# Sequence Determinants of a Nanobody Interface with a Helicase Associated Domain

A lone tryptophan, one residue from the end of the target chain, marked the site examined here. It lay alongside a cysteine-bearing loop and an alanine-rich helix. The target was a helicase associated domain-containing protein from Streptomycetaceae, possibly represented by a single domain, and the binder was a 114-residue nanobody. All structures and binding outcomes came from computation, not from experiment.

Target sequence: MAFRSAVSAPAAAGPEVSHAEKEQRNLATAAQFRAREGHLNVPRKHKETLALPDGTTVEVGLGLFITNSRSHCGDIPAARAARLTELGMRWA

Starting nanobody: QVQLQESGGGLVQAGGSLRLSCAASGSTISNALMGWYRQAPGKQREFVAISSKSETEYAGSVKGRFTISRDNAKNTVYLQMNSLEPEDTAVYYCNVIFRGGEYWGQGTQVTVSA

Here is the predicted structure of the unmutated complex.
Amino acid sequence: MAFRSAVSAPAAAGPEVSHAEKEQRNLATAAQFRAREGHLNVPRKHKETLALPDGTTVEVGLGLFITNSRSHCGDIPAARAARLTELGMRWA
Amino acid sequence: QVQLQESGGGLVQAGGSLRLSCAASGSTISNALMGWYRQAPGKQREFVAISSKSETEYAGSVKGRFTISRDNAKNTVYLQMNSLEPEDTAVYYCNVIFRGGEYWGQGTQVTVSA
Repeated sequence: MAFRSAVSAPAAAGPEVSHAEKEQRNLATAAQFRAREGHLNVPRKHKETLALPDGTTVEVGLGLFITNSRSHCGDIPAARAARLTELGMRWA
Repeated sequence: QVQLQESGGGLVQAGGSLRLSCAASGSTISNALMGWYRQAPGKQREFVAISSKSETEYAGSVKGRFTISRDNAKNTVYLQMNSLEPEDTAVYYCNVIFRGGEYWGQGTQVTVSA
């Protein structure tokens, strides 16, 4: 994780979403889509709404996440590749 | 087109070791995701191990016992399986993923006796 940053949070700044947290949200929406639809053939422009534990929601660009992961399949994190494959990702 | 040939399966006693090989032909696999999955009778296929160019990942049940490796010069991925347990009994499948293509081997049986 890049360290920038415990040193001084700006006053009034909203919460930042780390790379790791963004990754977890992406994977959560992939699992949610698969559970609902039975597949991961996600349209490129699709955005998936994810409910957070505090009752709020975020919109995740799941279509782009899937498309980018397929396009860079040799270079994405191995844990992502494994999880998407378990979820039925079509890599072709 | 890419073809995959698995080998190295067989019968082994608990505590033993096997090394599976998956040789690819028809294309160079240097940028591929390469992995191993397994399916026991009556169960869903499950993830075992995967290798990208720079990283590996393992299922929790095999971490520390199994090692995935690749030899790009031979277009081959390996799965070294140590400390085998009866629960490891399954058909093991090699999986190779390129941009625009996904290939699976026919599977090789691994049987671990108590």

Residues were numbered sequentially along each chain, not by an antibody scheme. Every mutation was made in the binder and compared with the reference, the best design up to that point.

Initially, binder Leu33 (CDR1) rested on target Cys73. In CDR3, Ile97 met target Cys73 and Trp91, and Glu102 also touched Trp91. The target helix carried Ala78, Ala79, Ala82, Thr85 and Glu86, which were covered by the binder's framework residues Tyr37 and Phe47 and CDR2 residues Ile50, Glu55 and Glu57.

## Round 1: p.Lys53Tyr, p.Ile97Trp and p.Gly101Phe

With p.Lys53Tyr in CDR2 and p.Ile97Trp and p.Gly101Phe in CDR3, predicted binding was far weaker. No reliable pose emerged. Tryptophan may have crowded the space beside target Cys73 and Trp91, but the three aromatic substitutions could not be judged separately.

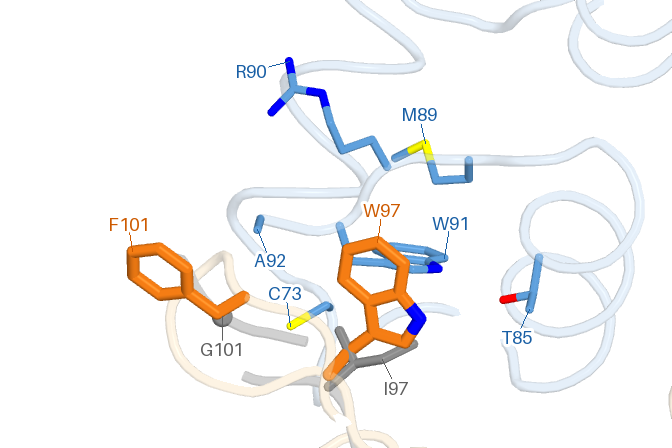
Mutations p.Ile97Trp and p.Gly101Phe, overlaid on the earlier pose near target Cys73, Thr85 and Trp91, with old side chains gray, new ones orange and target residues blue. In every panel, a dashed line is a polar contact in that particular model; the description keeps to bonds found in a majority of the models.

## Round 2: p.Gly101Arg

The CDR3 mutation p.Gly101Arg was disfavored by the calculation. Glycine had only grazed target Ala92, and the arginine variant could not be placed with confidence. So marginal a contact offered no explanation.

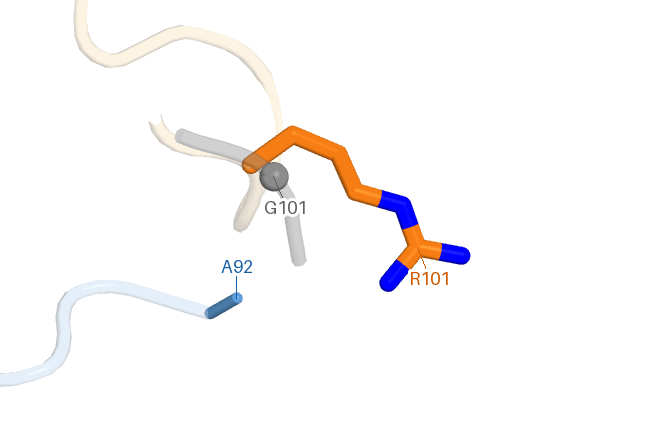
Mutation p.Gly101Arg beside target Ala92.

## Round 3: p.Leu33Val

In CDR1, p.Leu33Val left predicted binding essentially unchanged. The shorter valine exchanged leucine's packing on target Cys73 for glancing contacts with Cys73, Gly74 and Ala81, suggesting some latitude in the fit. Leucine was retained.

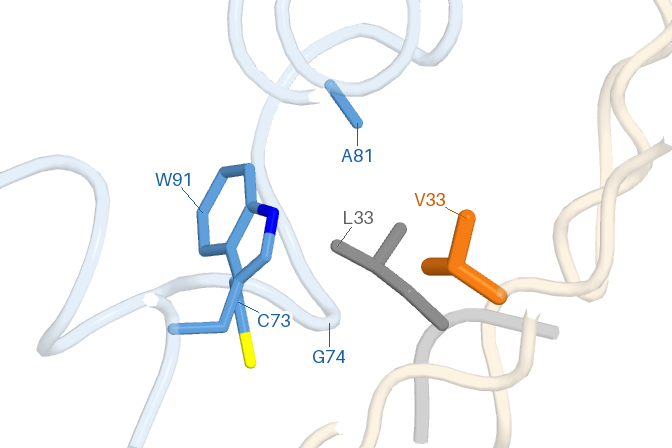
Mutation p.Leu33Val with target Cys73, Gly74, Ala81 and Trp91.

## Round 4: p.Ile97Thr

The calculation was indifferent to p.Ile97Thr in CDR3. Threonine, β-branched like isoleucine but more polar, still packed against target Cys73 and Trp91, so shape may have sufficed. Binder Glu57 gained contact with target Ala82, while binder Glu102 left Trp91. The reference stood.

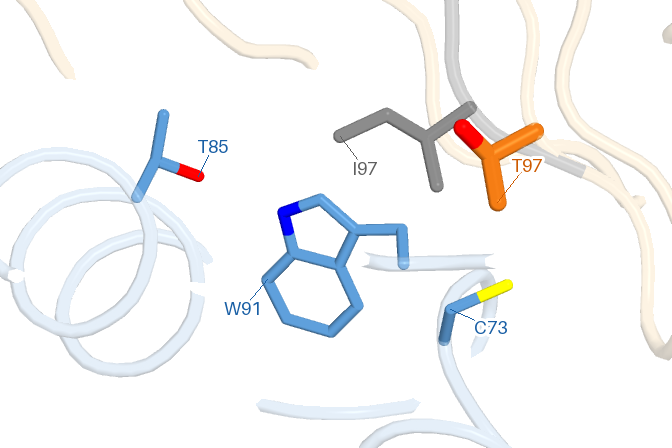
Mutation p.Ile97Thr with target Cys73, Thr85 and Trp91.

## Round 5: p.Leu33Trp

The p.Leu33Trp variant scored about level with the reference and was not adopted. Instead of resting on target Cys73, the indole spread across Gly74, Pro77, Ala78 and Ala81, and binder Glu102 gained a hydrogen bond to the target's Trp91 backbone. Position 33 apparently had room for bulk without benefiting from it.

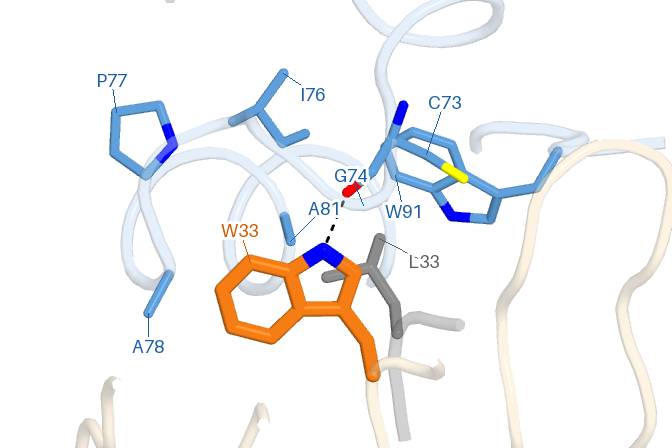
Mutation p.Leu33Trp with target Cys73, Gly74, Pro77, Ala78 and Ala81.

## Round 6: p.Arg99Tyr

Introducing p.Arg99Tyr into CDR3 was predicted to weaken binding. Arginine had merely brushed target Arg70, Ser71 and Cys73, yet tyrosine left the pose uncertain. A rigid ring may have suited this loop poorly, although the contacts did not establish a cause.

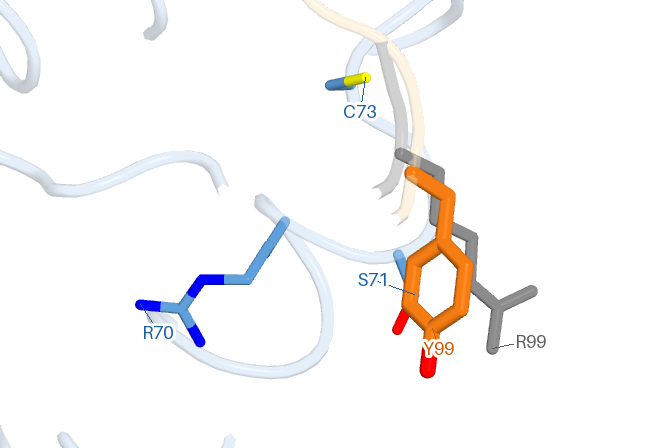
Mutation p.Arg99Tyr near target Arg70, Ser71 and Cys73.

## Round 7: p.Ser52Thr

The CDR2 mutation p.Ser52Thr was predicted to stabilize the complex and entered the reference. Serine had made no consistent contact, whereas threonine packed on target Ala78. Its extra methyl group probably filled a small nonpolar gap, outweighing the loss of binder Glu102's contact with target Trp91.

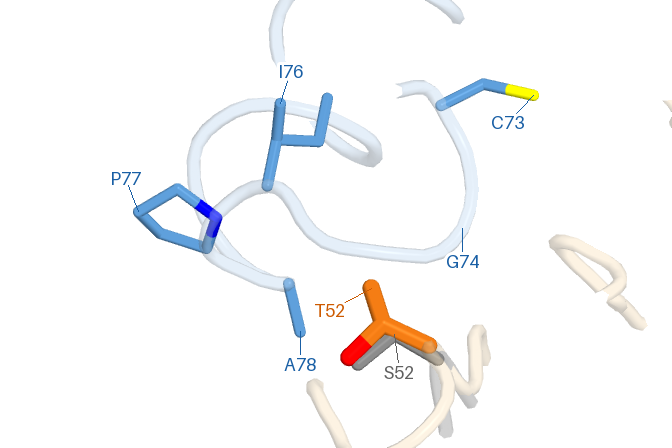
Mutation p.Ser52Thr with target Gly74, Ile76 and Ala78.

## Round 8: p.Glu55Gln

Predicted binding held steady with p.Glu55Gln in CDR2, and the reference was kept. Glutamine preserved the hydrogen bond to the backbone of target Ala78 and added packing on that residue. The bond evidently did not require a negative charge.

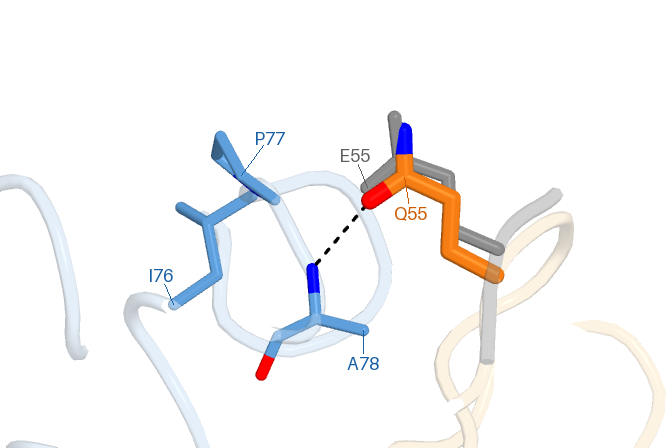
Mutation p.Glu55Gln beside target Ile76, Pro77 and Ala78.

## Round 9: p.Ala32Asn, p.Glu55Gln and p.Glu57Asp

Combining p.Ala32Asn in CDR1 with p.Glu55Gln and p.Glu57Asp in CDR2 gave a design superior by the score, and all three were carried forward. Asn32, like alanine, only skimmed target Gly74, and Gln55 behaved as in round 8. Asp57 packed on target Ala82 in addition to Ala78 and Ala79, which glutamate had already reached.

Elsewhere, binder Phe47 gained target Thr85, while binder Leu33 and Ile50 lost target Ala81 and Ala78, respectively. The shorter acid may have seated CDR2 more closely on the helix, but its contribution was not isolated.

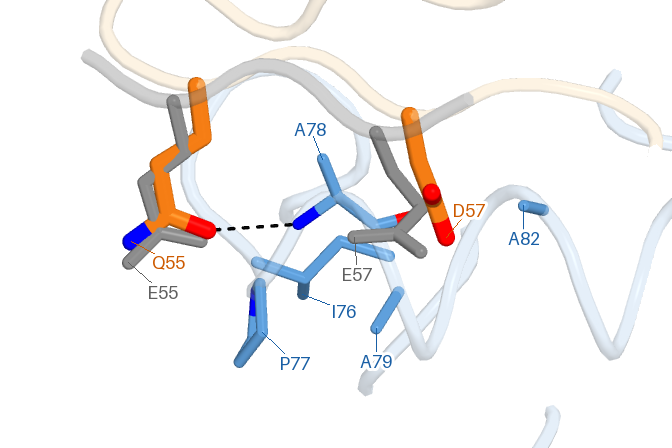
Mutations p.Glu57Asp and p.Glu55Gln with target Ala78, Ala79 and Ala82.

## Round 10: p.Leu33Asn, p.Asp57Ile and p.Ile97Val

Together, p.Leu33Asn, p.Asp57Ile and p.Ile97Val, one in each CDR, were strongly disfavored by the calculation. No dependable pose remained. Leu33 and Ile97 had both packed on target Cys73 and Trp91, and Asp57 on the helix alanines. Disturbing both patches at once may have been too much, though no single mutation could be blamed.

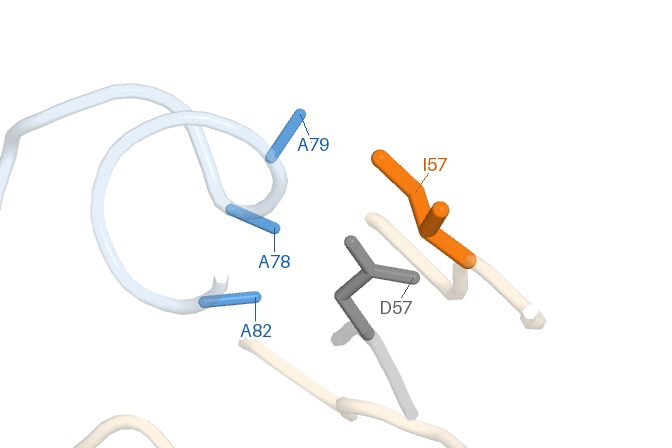
Mutation p.Asp57Ile with target Ala78, Ala79 and Ala82.

## Round 11: p.Thr52Arg, p.Asp57Glu and p.Gly101Ser

The set p.Thr52Arg and p.Asp57Glu (CDR2) with p.Gly101Ser (CDR3) was predicted to destabilize the complex severely. The binder had no credible placement. Thr52 had nestled against target Gly74 and Ala78, where a long, charged arginine would plausibly fit badly. Glu57 had been accommodated earlier and Gly101 was peripheral, but either substitution might have contributed.

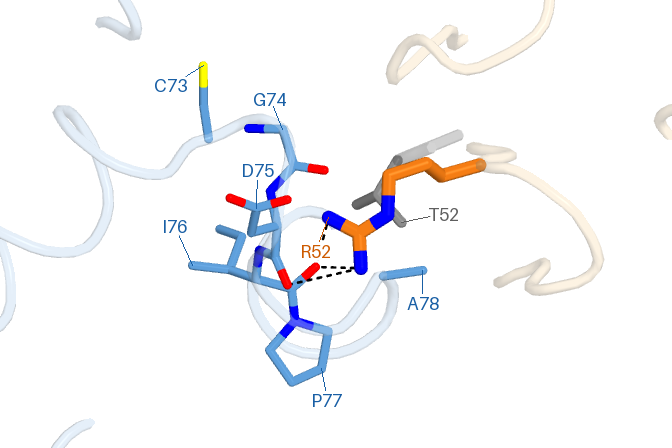
Mutation p.Thr52Arg near target Gly74, Ile76 and Ala78.

## Round 12: p.Thr56Tyr

With p.Thr56Tyr in CDR2, predicted binding was stronger, and the variant became the reference. Both residues made only faint contact with target Ala78, so the interface contacts did not account for the gain.

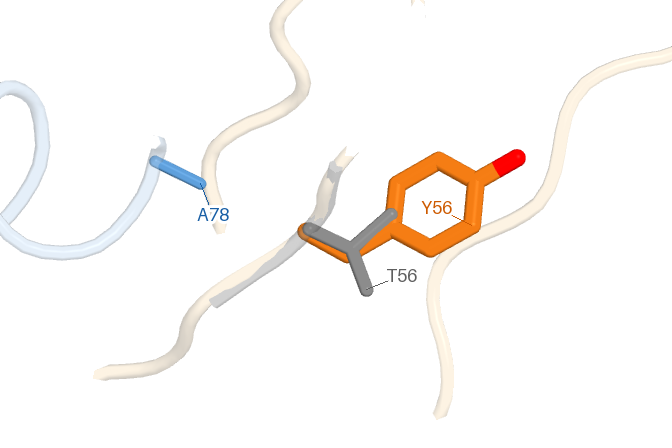
Mutation p.Thr56Tyr near target Ala78.

## Round 13: p.Leu33Val, p.Thr52Ser and p.Lys53His

A variant carrying p.Leu33Val in CDR1 and p.Thr52Ser and p.Lys53His in CDR2 was inferior by the score. In the reference, Lys53 packed on target Asp75, formed a salt bridge with it, and shared a backbone hydrogen bond with Gly74. Histidine, shorter and mostly neutral, retained only light contact. Val33 lost firm packing on target Cys73 and Trp91, as did Ser52 on Gly74, Ile76 and Ala78.

The pose shifted, and new contacts, including a backbone hydrogen bond between binder Phe47 and target Glu86, did not compensate. A looser hold on the target loop was the likely cause, consistent with round 7.

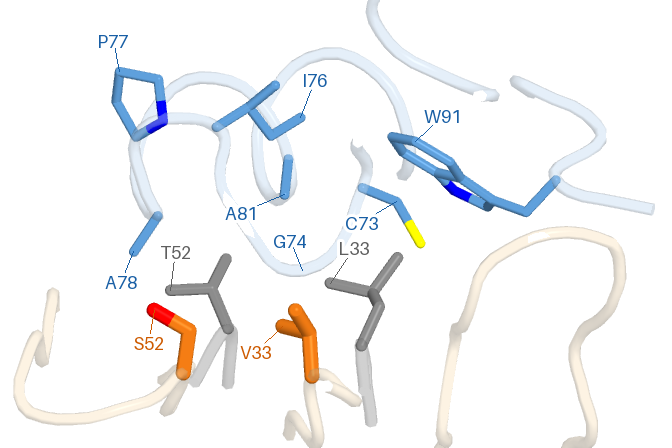
Mutations p.Thr52Ser and p.Leu33Val with target Cys73, Gly74, Ile76, Ala78 and Trp91.

## Round 14: p.Gly101Arg

Applied to the current reference, p.Gly101Arg was favored by the calculation and was carried forward. Arginine, like glycine, scarcely reached target Ala92, and binder Lys53 lost its packing on target Asp75 while keeping the salt bridge. These contacts did not explain the gain. The contrast with round 2 suggested a dependence on the intervening CDR1 and CDR2 mutations.

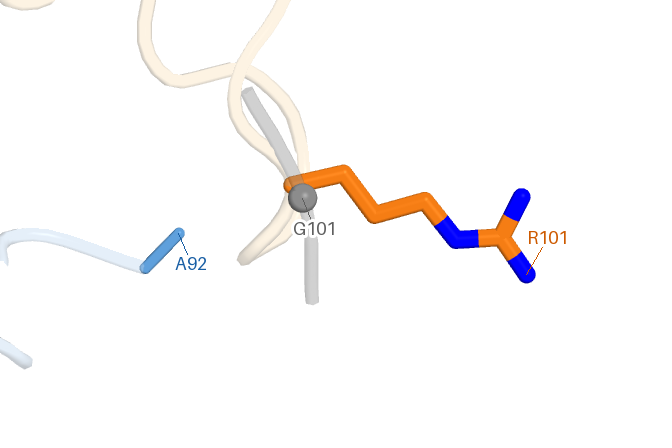
Mutation p.Gly101Arg next to target Ala92.

## Round 15: p.Asp57Tyr

In CDR2, p.Asp57Tyr was predicted to weaken binding greatly. Tyrosine still lay on target Ala78, Ala79 and Ala82, but binder Phe47 lost target Thr85. The ring may have propped the binder away from the helix; alternatively, the acidic group shared by aspartate and glutamate may have mattered.

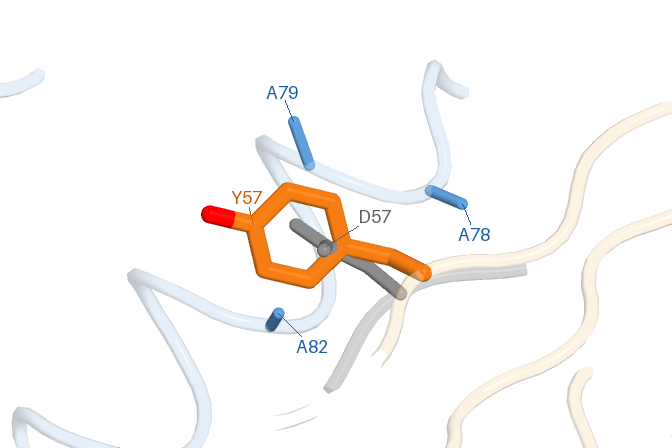
Mutation p.Asp57Tyr with target Ala78, Ala79 and Ala82.

## Round 16: p.Arg99Gly

The CDR3 mutation p.Arg99Gly made no appreciable difference to predicted binding and was not kept. Neither residue engaged the target consistently. The arginine side chain thus seemed dispensable here, hinting that round 6 had reflected the addition of tyrosine rather than the loss of charge.

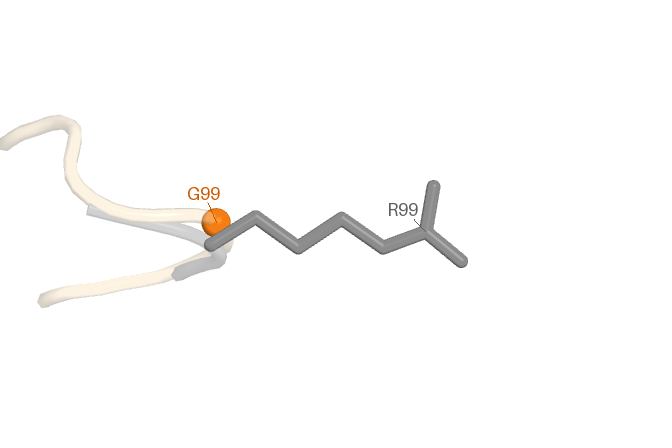
Mutation p.Arg99Gly, with no target residue close enough to be drawn.

## The resulting design and the preferences of the site

The best design was that of round 14, carrying p.Ala32Asn, p.Ser52Thr, p.Glu55Gln, p.Thr56Tyr, p.Glu57Asp and p.Gly101Arg. Its interface was modelled with confidence, and its predicted binding was far stronger than that of the starting nanobody.

Final nanobody: QVQLQESGGGLVQAGGSLRLSCAASGSTISNNLMGWYRQAPGKQREFVAISTKSQYDYAGSVKGRFTISRDNAKNTVYLQMNSLEPEDTAVYYCNVIFRGREYWGQGTQVTVSA

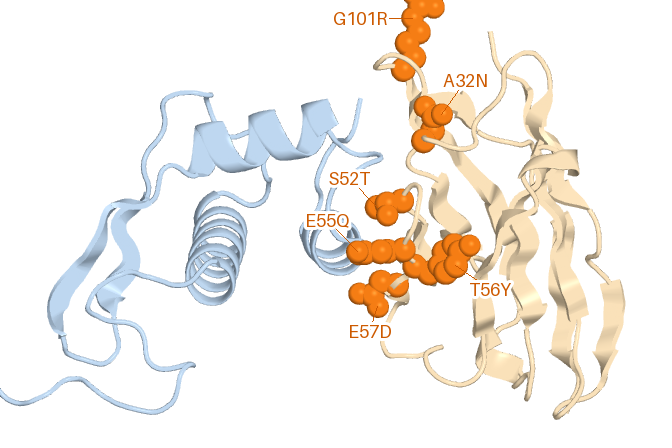
The whole final complex, with the target pale blue, the binder pale orange and side chains differing from the start as orange spheres.

The predictions favored compact CDR2 side chains against the target helix: threonine at binder position 52 on Ile76 and Ala78, a hydrogen-bonding residue at 55 for the Ala78 backbone, and a small acid at 57 over the alanines. Binder Lys53 supplied a positive partner for target Asp75. Binder Tyr37, Phe47 and Ile50, never varied, provided hydrophobic cover from target Ala81 to Glu86, while Leu33 and Ile97 packed on target Cys73 and Trp91 and tolerated some single substitutions. Tyr56 and, in the later background, Arg101 were favored without a clear structural reason.

The predictions argued against tyrosine at binder positions 57 and 99 and serine in place of Thr52. Less certainly, because these appeared only in combinations, they disfavored arginine at 52, tryptophan at 97 and replacement of Lys53.